The target is an ABM domain-containing protein from Hyalangium.

Target sequence: MQDEIVYVVAKLQARAGKEEALWKLIEPLVEPTRKEKGCRSYMALRDRSSPTVLTLVEEWDTEADLNTHLALPHLQKVFAQFADLLASPPEIIRYRRLA

Starting minibinder: MFEVIRRYLAKKDLSPEDVEEILEEMHRILEEEAEKLTPEDLKELLRFLEEIAEKMERSSIEYPLEVKINVLIYYEAVKRRLKRQ

This is the structural model for those sequences.
């Protein structure tokens, strides 16, 4: 059913000068995440106007698949490093598609 | 220094918004008042974060996983700062 697909936008605001360090932390996750159960797409984007902002745009078959992803031990280790790299907590928002 | 945090923790239950407000205040303290923080202050911040986690675990409220992730992020941040002192 269309309403089961979960769309995610995660905005990661890097501290000034930490943009590349943040990308080096995130980049190795991209291909493995695309192979996870339920991952339909997983894109890393840099804001064209604000290069400190790294945005992840994701599609997941179910909320359970997304929850499993966010709970993975190696992802927990990534989250533990965010305080040193991000200017603010990550903004992770789940969306339902309307159109 | 911790009056805002203690006020929230005096509540019987913490909403997801309450947890976010506490974490925003902790962020402000860690960024803007860093020079004032003693090892004792950092240990107290860890105790607050442990209490938040305990209240969330006992609560019937179903917290978004993202809120739980942010509690972990600040717990690790405070631990790292304590190790540096």
């Amino acid at each position: 059913m269309q309403d089961e697909i979960v769309y995610v936008v995660a905005k990661l605001q890097a501290r000034a000068g930490k943009e590349e360090a943040l990308w080096k932390l995130i980049e190795p996750l991209v291909e493995p995440t695309r192979k996870e159960k339920g991952c339909r797409s997983y894109m890393a984007l840099r804001d064209r106007s604000s290069p400190t902002v790294l945005t992840l745009v994701e599609e997941w078959d179910t909320e359970a698949d997304l929850n499993t992803h966010l709970a993975l031990p190696h992802l927990q280790k990534v989250f533990a490093q965010f305080a040193d790299l991000l200017a603010s907590p990550p903004e992770i928002i789940r969306y339902r598609r309307l159109a | 220094m911790f009056e805002v945090i203690r006020r929230y923790l005096a509540k019987k239950d913490l909403s997801p918004e309450d947890v976010e407000e506490i974490l925003e205040e902790m962020h402000r303290i860690l960024e803007e008042e860093a020079e004032k923080l003693t090892p004792e202050d950092l240990k107290e911040l860890l105790r607050f974060l442990e209490e938040i986690a305990e209240k969330m675990e006992r609560s019937s409220i179903e917290y978004p996983l993202e809120v739980k992730i942010n509690v972990l992020i600040y717990y690790e941040a405070v631990k790292r700062r304590l190790k540096r002192q």

None of these binders has been made or tested; all structures and binding effects are predictions.

## Candidate 1: R6E

R6E reverses a charge in the binder's first helix. The starting design, which serves as the baseline, has no reliable pose on the target, so R6 has no assignable partner. The predicted effect on binding is essentially null. The placement remains uncertain, and R6 stays.

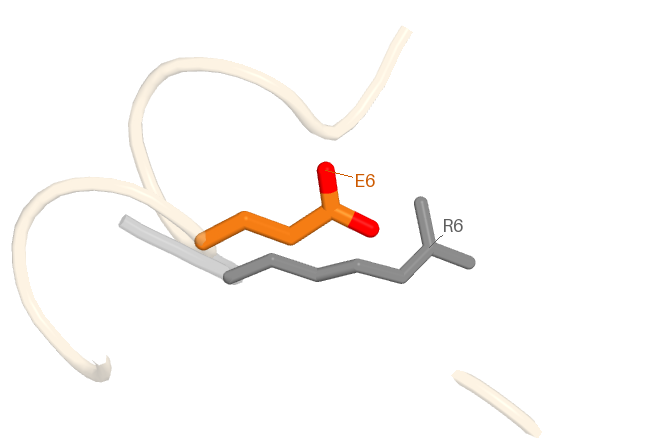
R6E, with no target residue near enough to draw; close-ups show the old side chain in gray, the new in orange and target residues in blue. These views use one predicted model apiece and draw its polar contacts as dashes; some don't hold up in repeat predictions, and the text doesn't count them.

## Candidate 2: L72I

L72I moves a side-chain branch closer to the backbone in helix 4, at a position with no established contacts. Relative to the baseline, predicted binding deteriorates. No dependable pose emerges to explain this, though isoleucine generally suits a helix less well than leucine. L72 is retained.

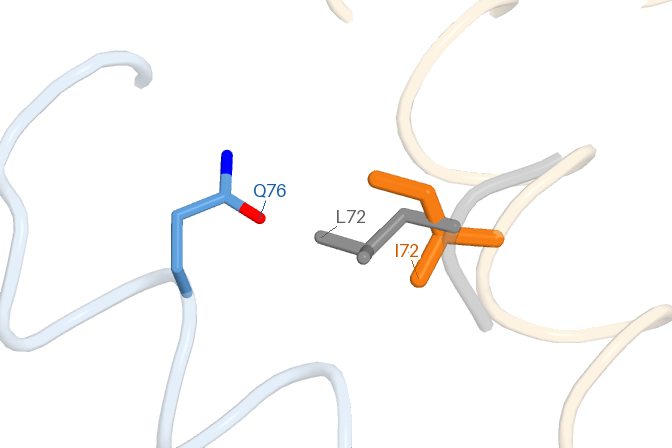
L72I beside target Q76.

## Candidate 3: E31Y+I73M+R80L

This candidate replaces charged residues in helices 2 and 4 and exchanges I73 for flexible methionine. None of the original residues has a defined partner. The variant shows reduced binding in the prediction and is dropped. Its pose is unresolved, and the loss cannot be assigned to any one substitution.

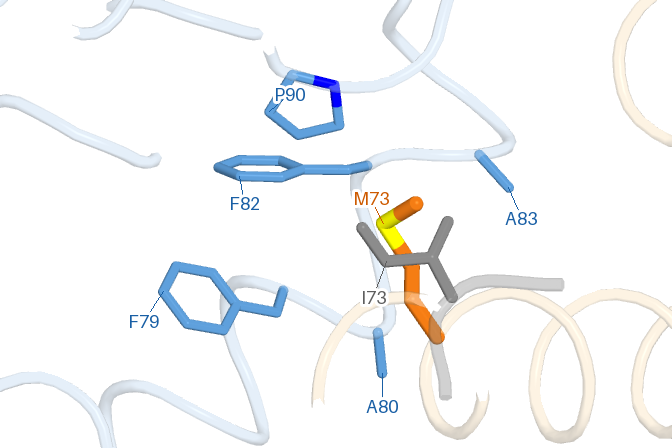
I73M with target F79, A80, F82, A83 and P90.

## Candidate 4: N70D

N70D turns a neutral amide in helix 4, so far without known contacts, into an acid of similar size. Should the binder carry it, affinity is expected to fall. The pose stays uncertain, so any penalty from the added charge is conjecture. The baseline stands.

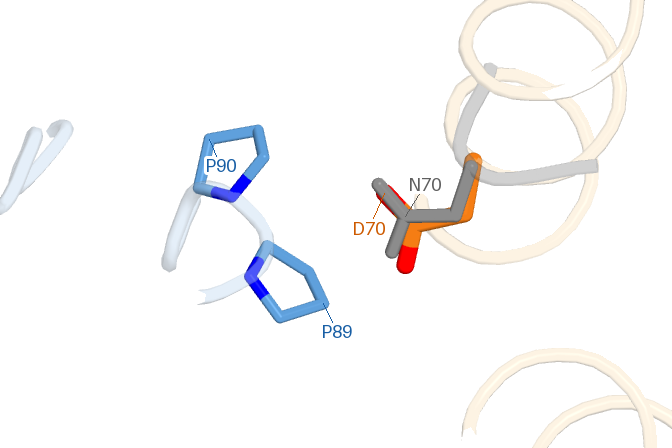
N70D near target P89 and P90.

## Candidate 5: E76M+R84Y

E76M+R84Y exchanges charged residues of helix 4, neither with an identified partner, for less polar ones. The computed effect on binding is unfavorable. The added nonpolar surface yields no trustworthy placement, leaving the decline unexplained, and neither substitution is kept.

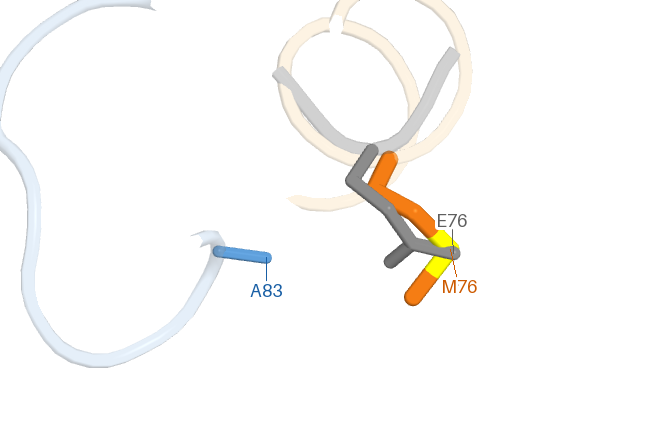
E76M near target A83, with the old binder laid onto the new pose.

## Candidate 6: M56W+E66Q+Y74I

Here helix 3 receives a bulky tryptophan, while helix 4 gives up a charge and an aromatic ring. The contacts of the old residues are undetermined. Against the baseline, modelled binding weakens. There is still no settled interface from which to read a cause, and the set is discarded.

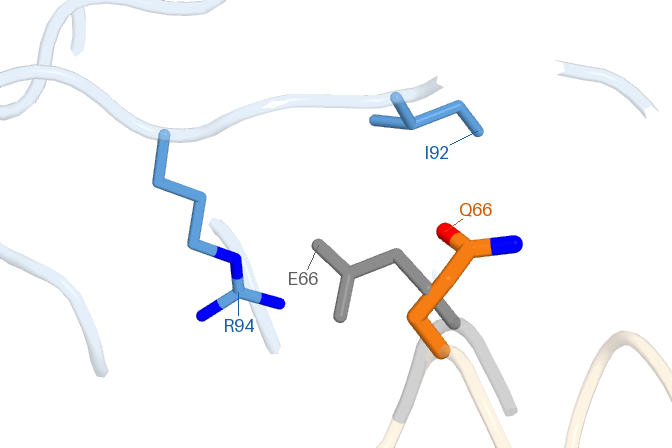
E66Q near target I92 and R94.

## Candidate 7: M26F+L65A+N70H

This candidate puts phenylalanine in helix 2, and alanine and histidine in helix 4, again at positions without assigned partners. The variant shows improved predicted binding and becomes the baseline.

A credible pose now appears, with helix 4 lying along the target. Binder H70 rests against target P89 and hydrogen-bonds to the backbone of P90. Binder A65 grazes target N67, L70 and R94, while F26 makes no lasting contact. Histidine plausibly suits this loop by offering both a flat face for proline and a polar nitrogen for the backbone. Alanine may let the helix approach more closely, but the substitutions arrive together and share the credit.

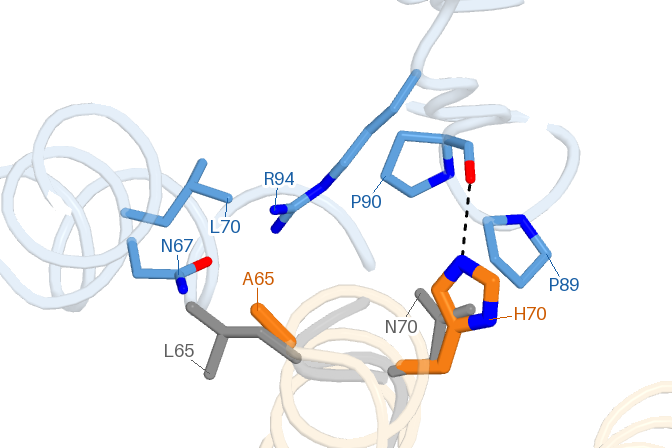
L65A and N70H with target N67, L70, P89, P90 and R94.

## Candidate 8: I69V+L72P+Y74S

These substitutions all fall in helix 4. In the baseline, I69 sits against target L70 and F79, L72 brushes target Q76 and F79, and Y74 leans on target P89. With this set in place, affinity is predicted to fall steeply. The defined pose disappears. Proline probably disrupts the helix, and valine and serine offer less packing surface, although these costs cannot be separated. The baseline is unchanged.

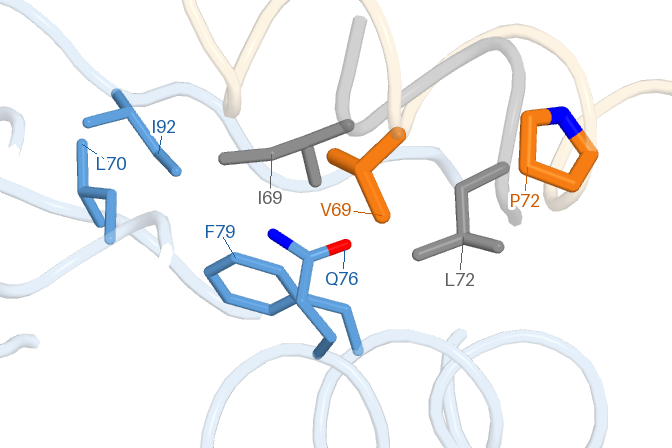
I69V and L72P with target L70, Q76, F79 and I92.

## Candidate 9: I73K

Binder I73, in the middle of helix 4, nestles among target F82, A83 and P90. The predicted effect of I73K is strongly unfavorable, and the binder no longer has a reliable placement. Lysine would bring a charge into a nonpolar patch with little to compensate for lost hydration, which likely explains the result. I73 stays.

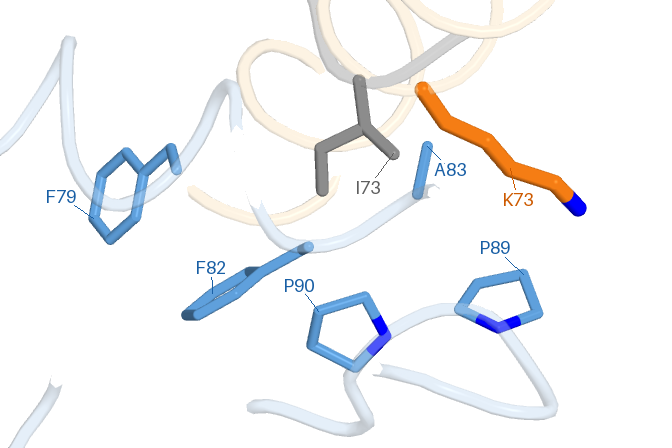
I73K among target F79, F82, A83, P89 and P90.

## Candidate 10: H70D

H70D replaces the binder ring that contacts target P89 and bonds to the P90 backbone. Compared with the baseline, computed binding deteriorates. D70 only skims those prolines, and the hydrogen bond is gone. Elsewhere, binder R80 gains packing against target D84, but binder E31 loses its salt bridge to target R15. Aspartate has no ring and normally cannot donate a hydrogen bond to a backbone carbonyl, so it probably fits this loop poorly. H70 is kept.

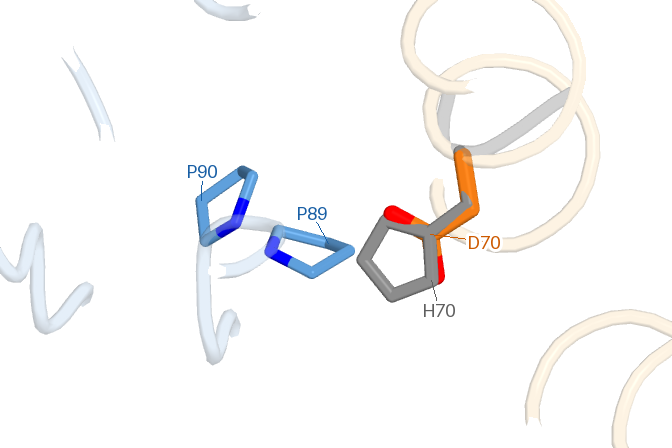
H70D beside target P89 and P90.

## Candidate 11: H70N+I73V

H70N+I73V restores the original asparagine at the binder's contact with target P89 and P90, and shortens the residue facing target F82, A83 and P90. The variant shows weaker predicted binding and is set aside. Its pose is uncertain. Both side chains shrink, possibly leaving too little surface against the target, but neither can be blamed alone.

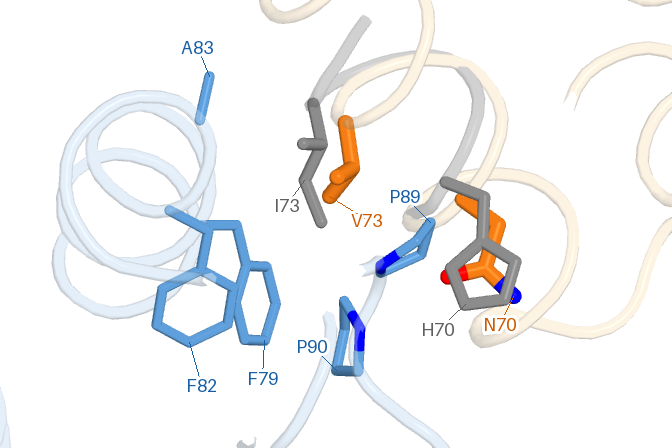
H70N and I73V with target F79, F82, A83, P89 and P90.

## Candidate 12: A65N+E66H+R80E

Binder A65 lightly touches target N67, L70 and R94. E66 lies against I92 and forms a salt bridge with R94, both on a target strand. Farther along helix 4, R80 bonds to the backbone of target A80 and pairs with target D84. Should the binder carry all these substitutions, its modelled affinity drops sharply. No firm pose survives. The likely causes are the removal of charge pairs at both ends of the helix and an acid now facing D84, though none is tested alone. The set is rejected.

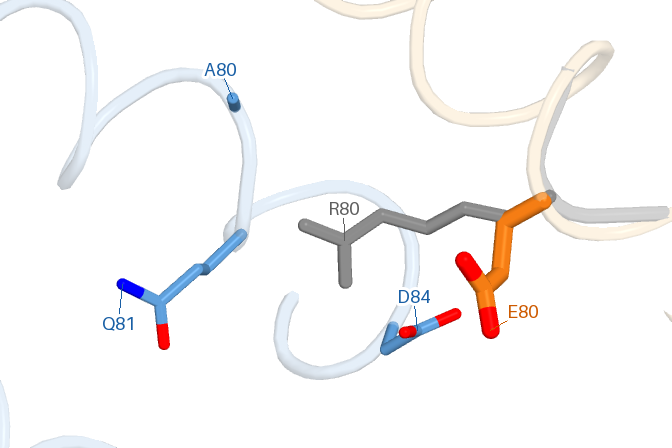
R80E near target A80, Q81 and D84, with the variant laid onto the earlier design's pose.

## Candidate 13: I22V

I22V trims a methyl group from a helix 2 residue that has no persistent contact with the target. The predicted effect on binding is favorable, and V22 joins the baseline. Valine also stays clear of the target, so contacts do not explain the gain; an adjustment within the binder's own fold is one possibility.

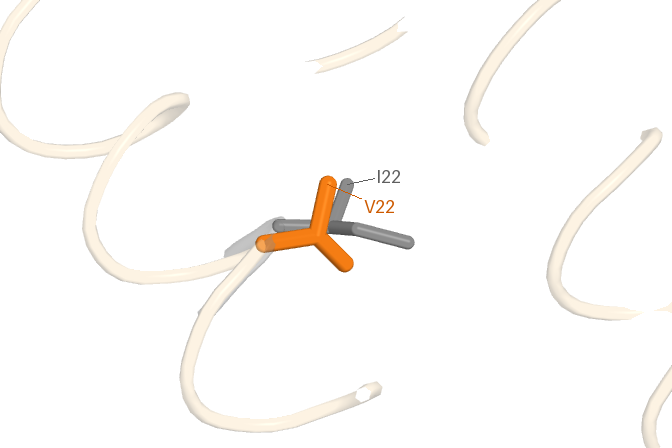
I22V, with no target residue close enough to draw.

## Candidate 14: E57P+E66Q+E76L

This candidate removes acids from helices 3 and 4. Binder E57 has no regular partner, E66 meets target I92 and R94, and E76 rests on target A80. Relative to the baseline, predicted binding deteriorates severely, and the pose becomes unreliable. Glutamine cannot preserve the salt bridge to R94, and proline may distort helix 3; their shares, and that of leucine, are unknown. The glutamates all remain.

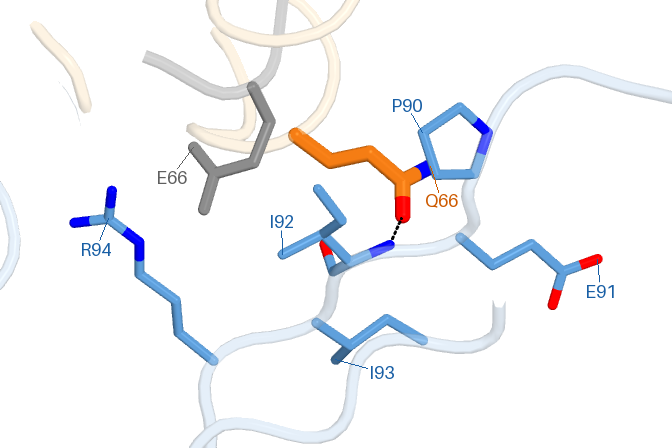
E66Q with target P90, E91, I92, I93 and R94.

## Candidate 15: S60E+A77L

Binder S60 lies in a loop without sustained target contact, while A77 in helix 4 just reaches target A83. The S60E+A77L variant shows improved binding in the model and is carried forward.

L77 now fits against target A83, and binder I73 gains contact with target P89, although binder R80 loses its hydrogen bond to the target's A80 backbone. E60 finds no lasting partner. Leucine plausibly fills nonpolar space that alanine leaves open, but a contribution from E60 cannot be excluded.

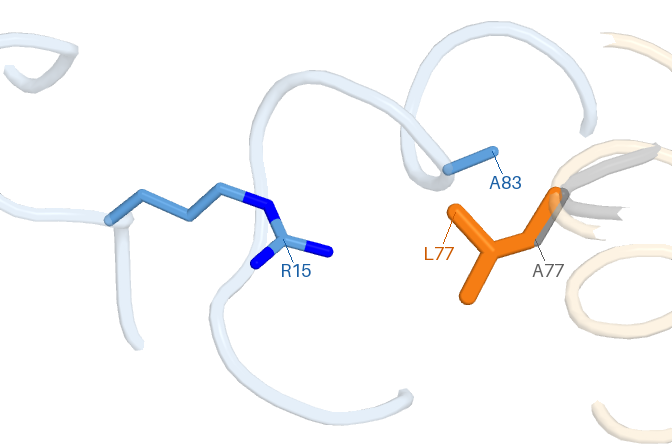
A77L with target R15 and A83.

## Candidate 16: L30V

L30V shortens another helix 2 side chain that does not consistently meet the target. With this substitution, affinity is expected to rise, and the baseline takes it up. V30 makes no stable target contact either. The benefit is presumably indirect, perhaps through how the binder's helices sit together.

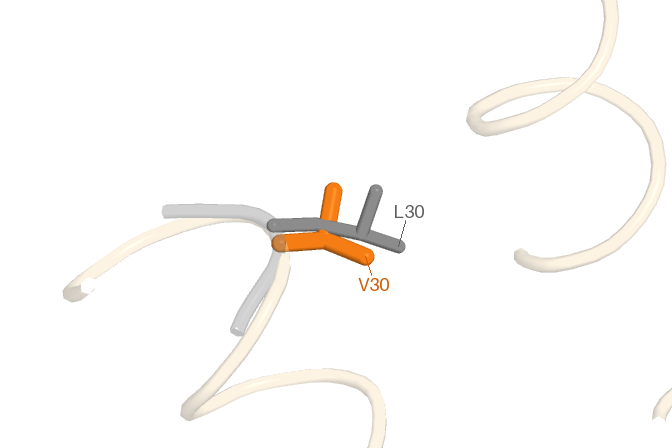
L30V, with no target residue within drawing range.

## Candidate 17: L72E

Binder L72 makes only glancing contact with target Q76, F79 and A80. The computed effect of L72E is strongly unfavorable. E72 holds no steady contact with the target. Such light contacts hardly explain so large a loss, but together with L72I the result suggests that leucine's shape and nonpolar character both matter here, possibly to the binder's fold as well. L72 stays.

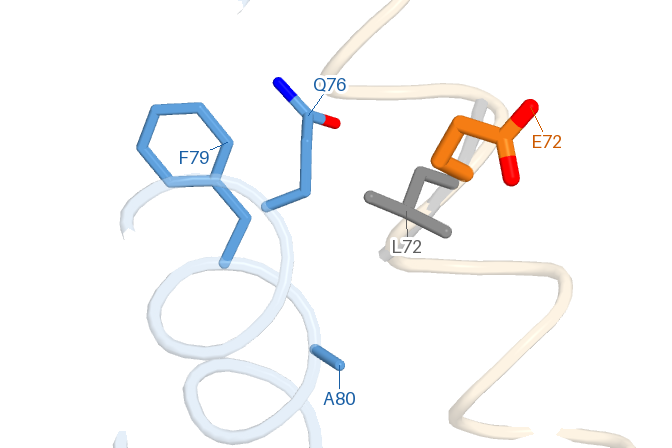
L72E near target Q76, F79 and A80.

## Candidate 18: H27R

Binder H27, in helix 2, lies against S88 in a target loop. When arginine replaces it, predicted binding falls far below the baseline. R27 makes no lasting contact, binder E31 loses its salt bridge to target R15, and binder I73 parts from target P89, although binder R80 regains its backbone hydrogen bond. The longer, charged side chain may unsettle this whole edge of the interface. H27 is retained.

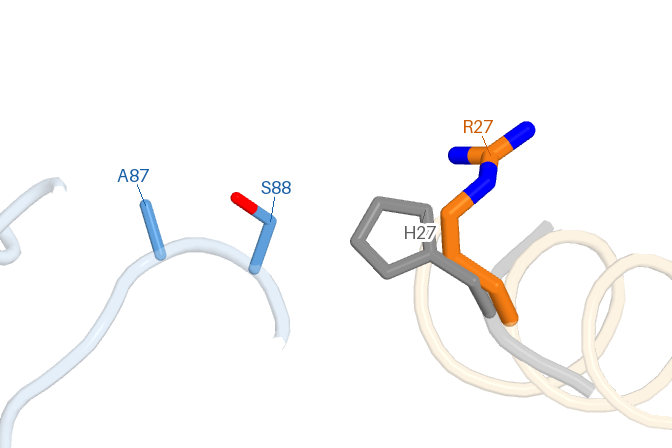
H27R beside target A87 and S88.

## The resulting design

The best design is candidate 16, which carries I22V+M26F+L30V+S60E+L65A+N70H+A77L. It has a confidently modelled interface and is predicted to bind far better than the start.

Final sequence: MFEVIRRYLAKKDLSPEDVEEVLEEFHRIVEEEAEKLTPEDLKELLRFLEEIAEKMERSEIEYPAEVKIHVLIYYELVKRRLKRQ

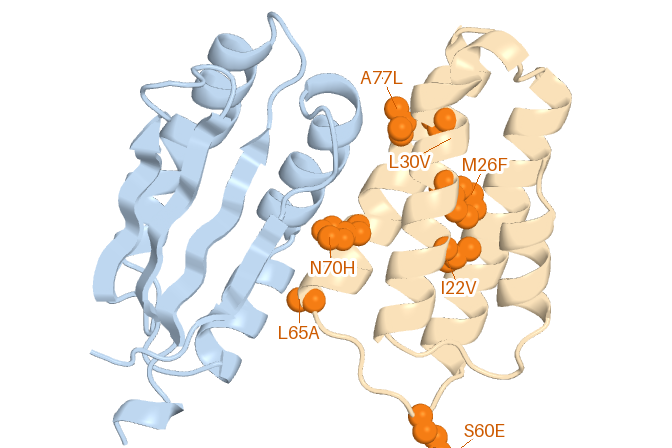
The final complex, with the target in pale blue, the binder in pale orange and side chains that differ from the start as orange spheres.

## What the target favors

The predictions favor a binder helix with a nonpolar middle: I69 against target L70 and F79, I73 against target F82, P89 and P90, and L77 against target A83. Small A65 meets target L70, E76 rests on target A80 and A83, and leucine is preferred at binder position 72. The target's S88–P90 loop is met by rings, namely binder H27, Y74 and H70, the last also bonding to its backbone.

Complementary charges surround this center. Binder E31 pairs with target R15, E66 with target R94, and both R80 and R84 with target D84, though none of these is varied alone. Binder R81 remains near the like charge of target R15, an untested point of possible repulsion. Away from the interface, the models prefer valine at binder positions 22 and 30.

The predictions argue against lysine at binder position 73, glutamate or isoleucine at 72, aspartate at 70 and arginine at 27. On the weaker evidence of combined substitutions, they also disfavor proline within the helices, smaller side chains at 69, 73 and 74, and loss of the charges at 66 and 80.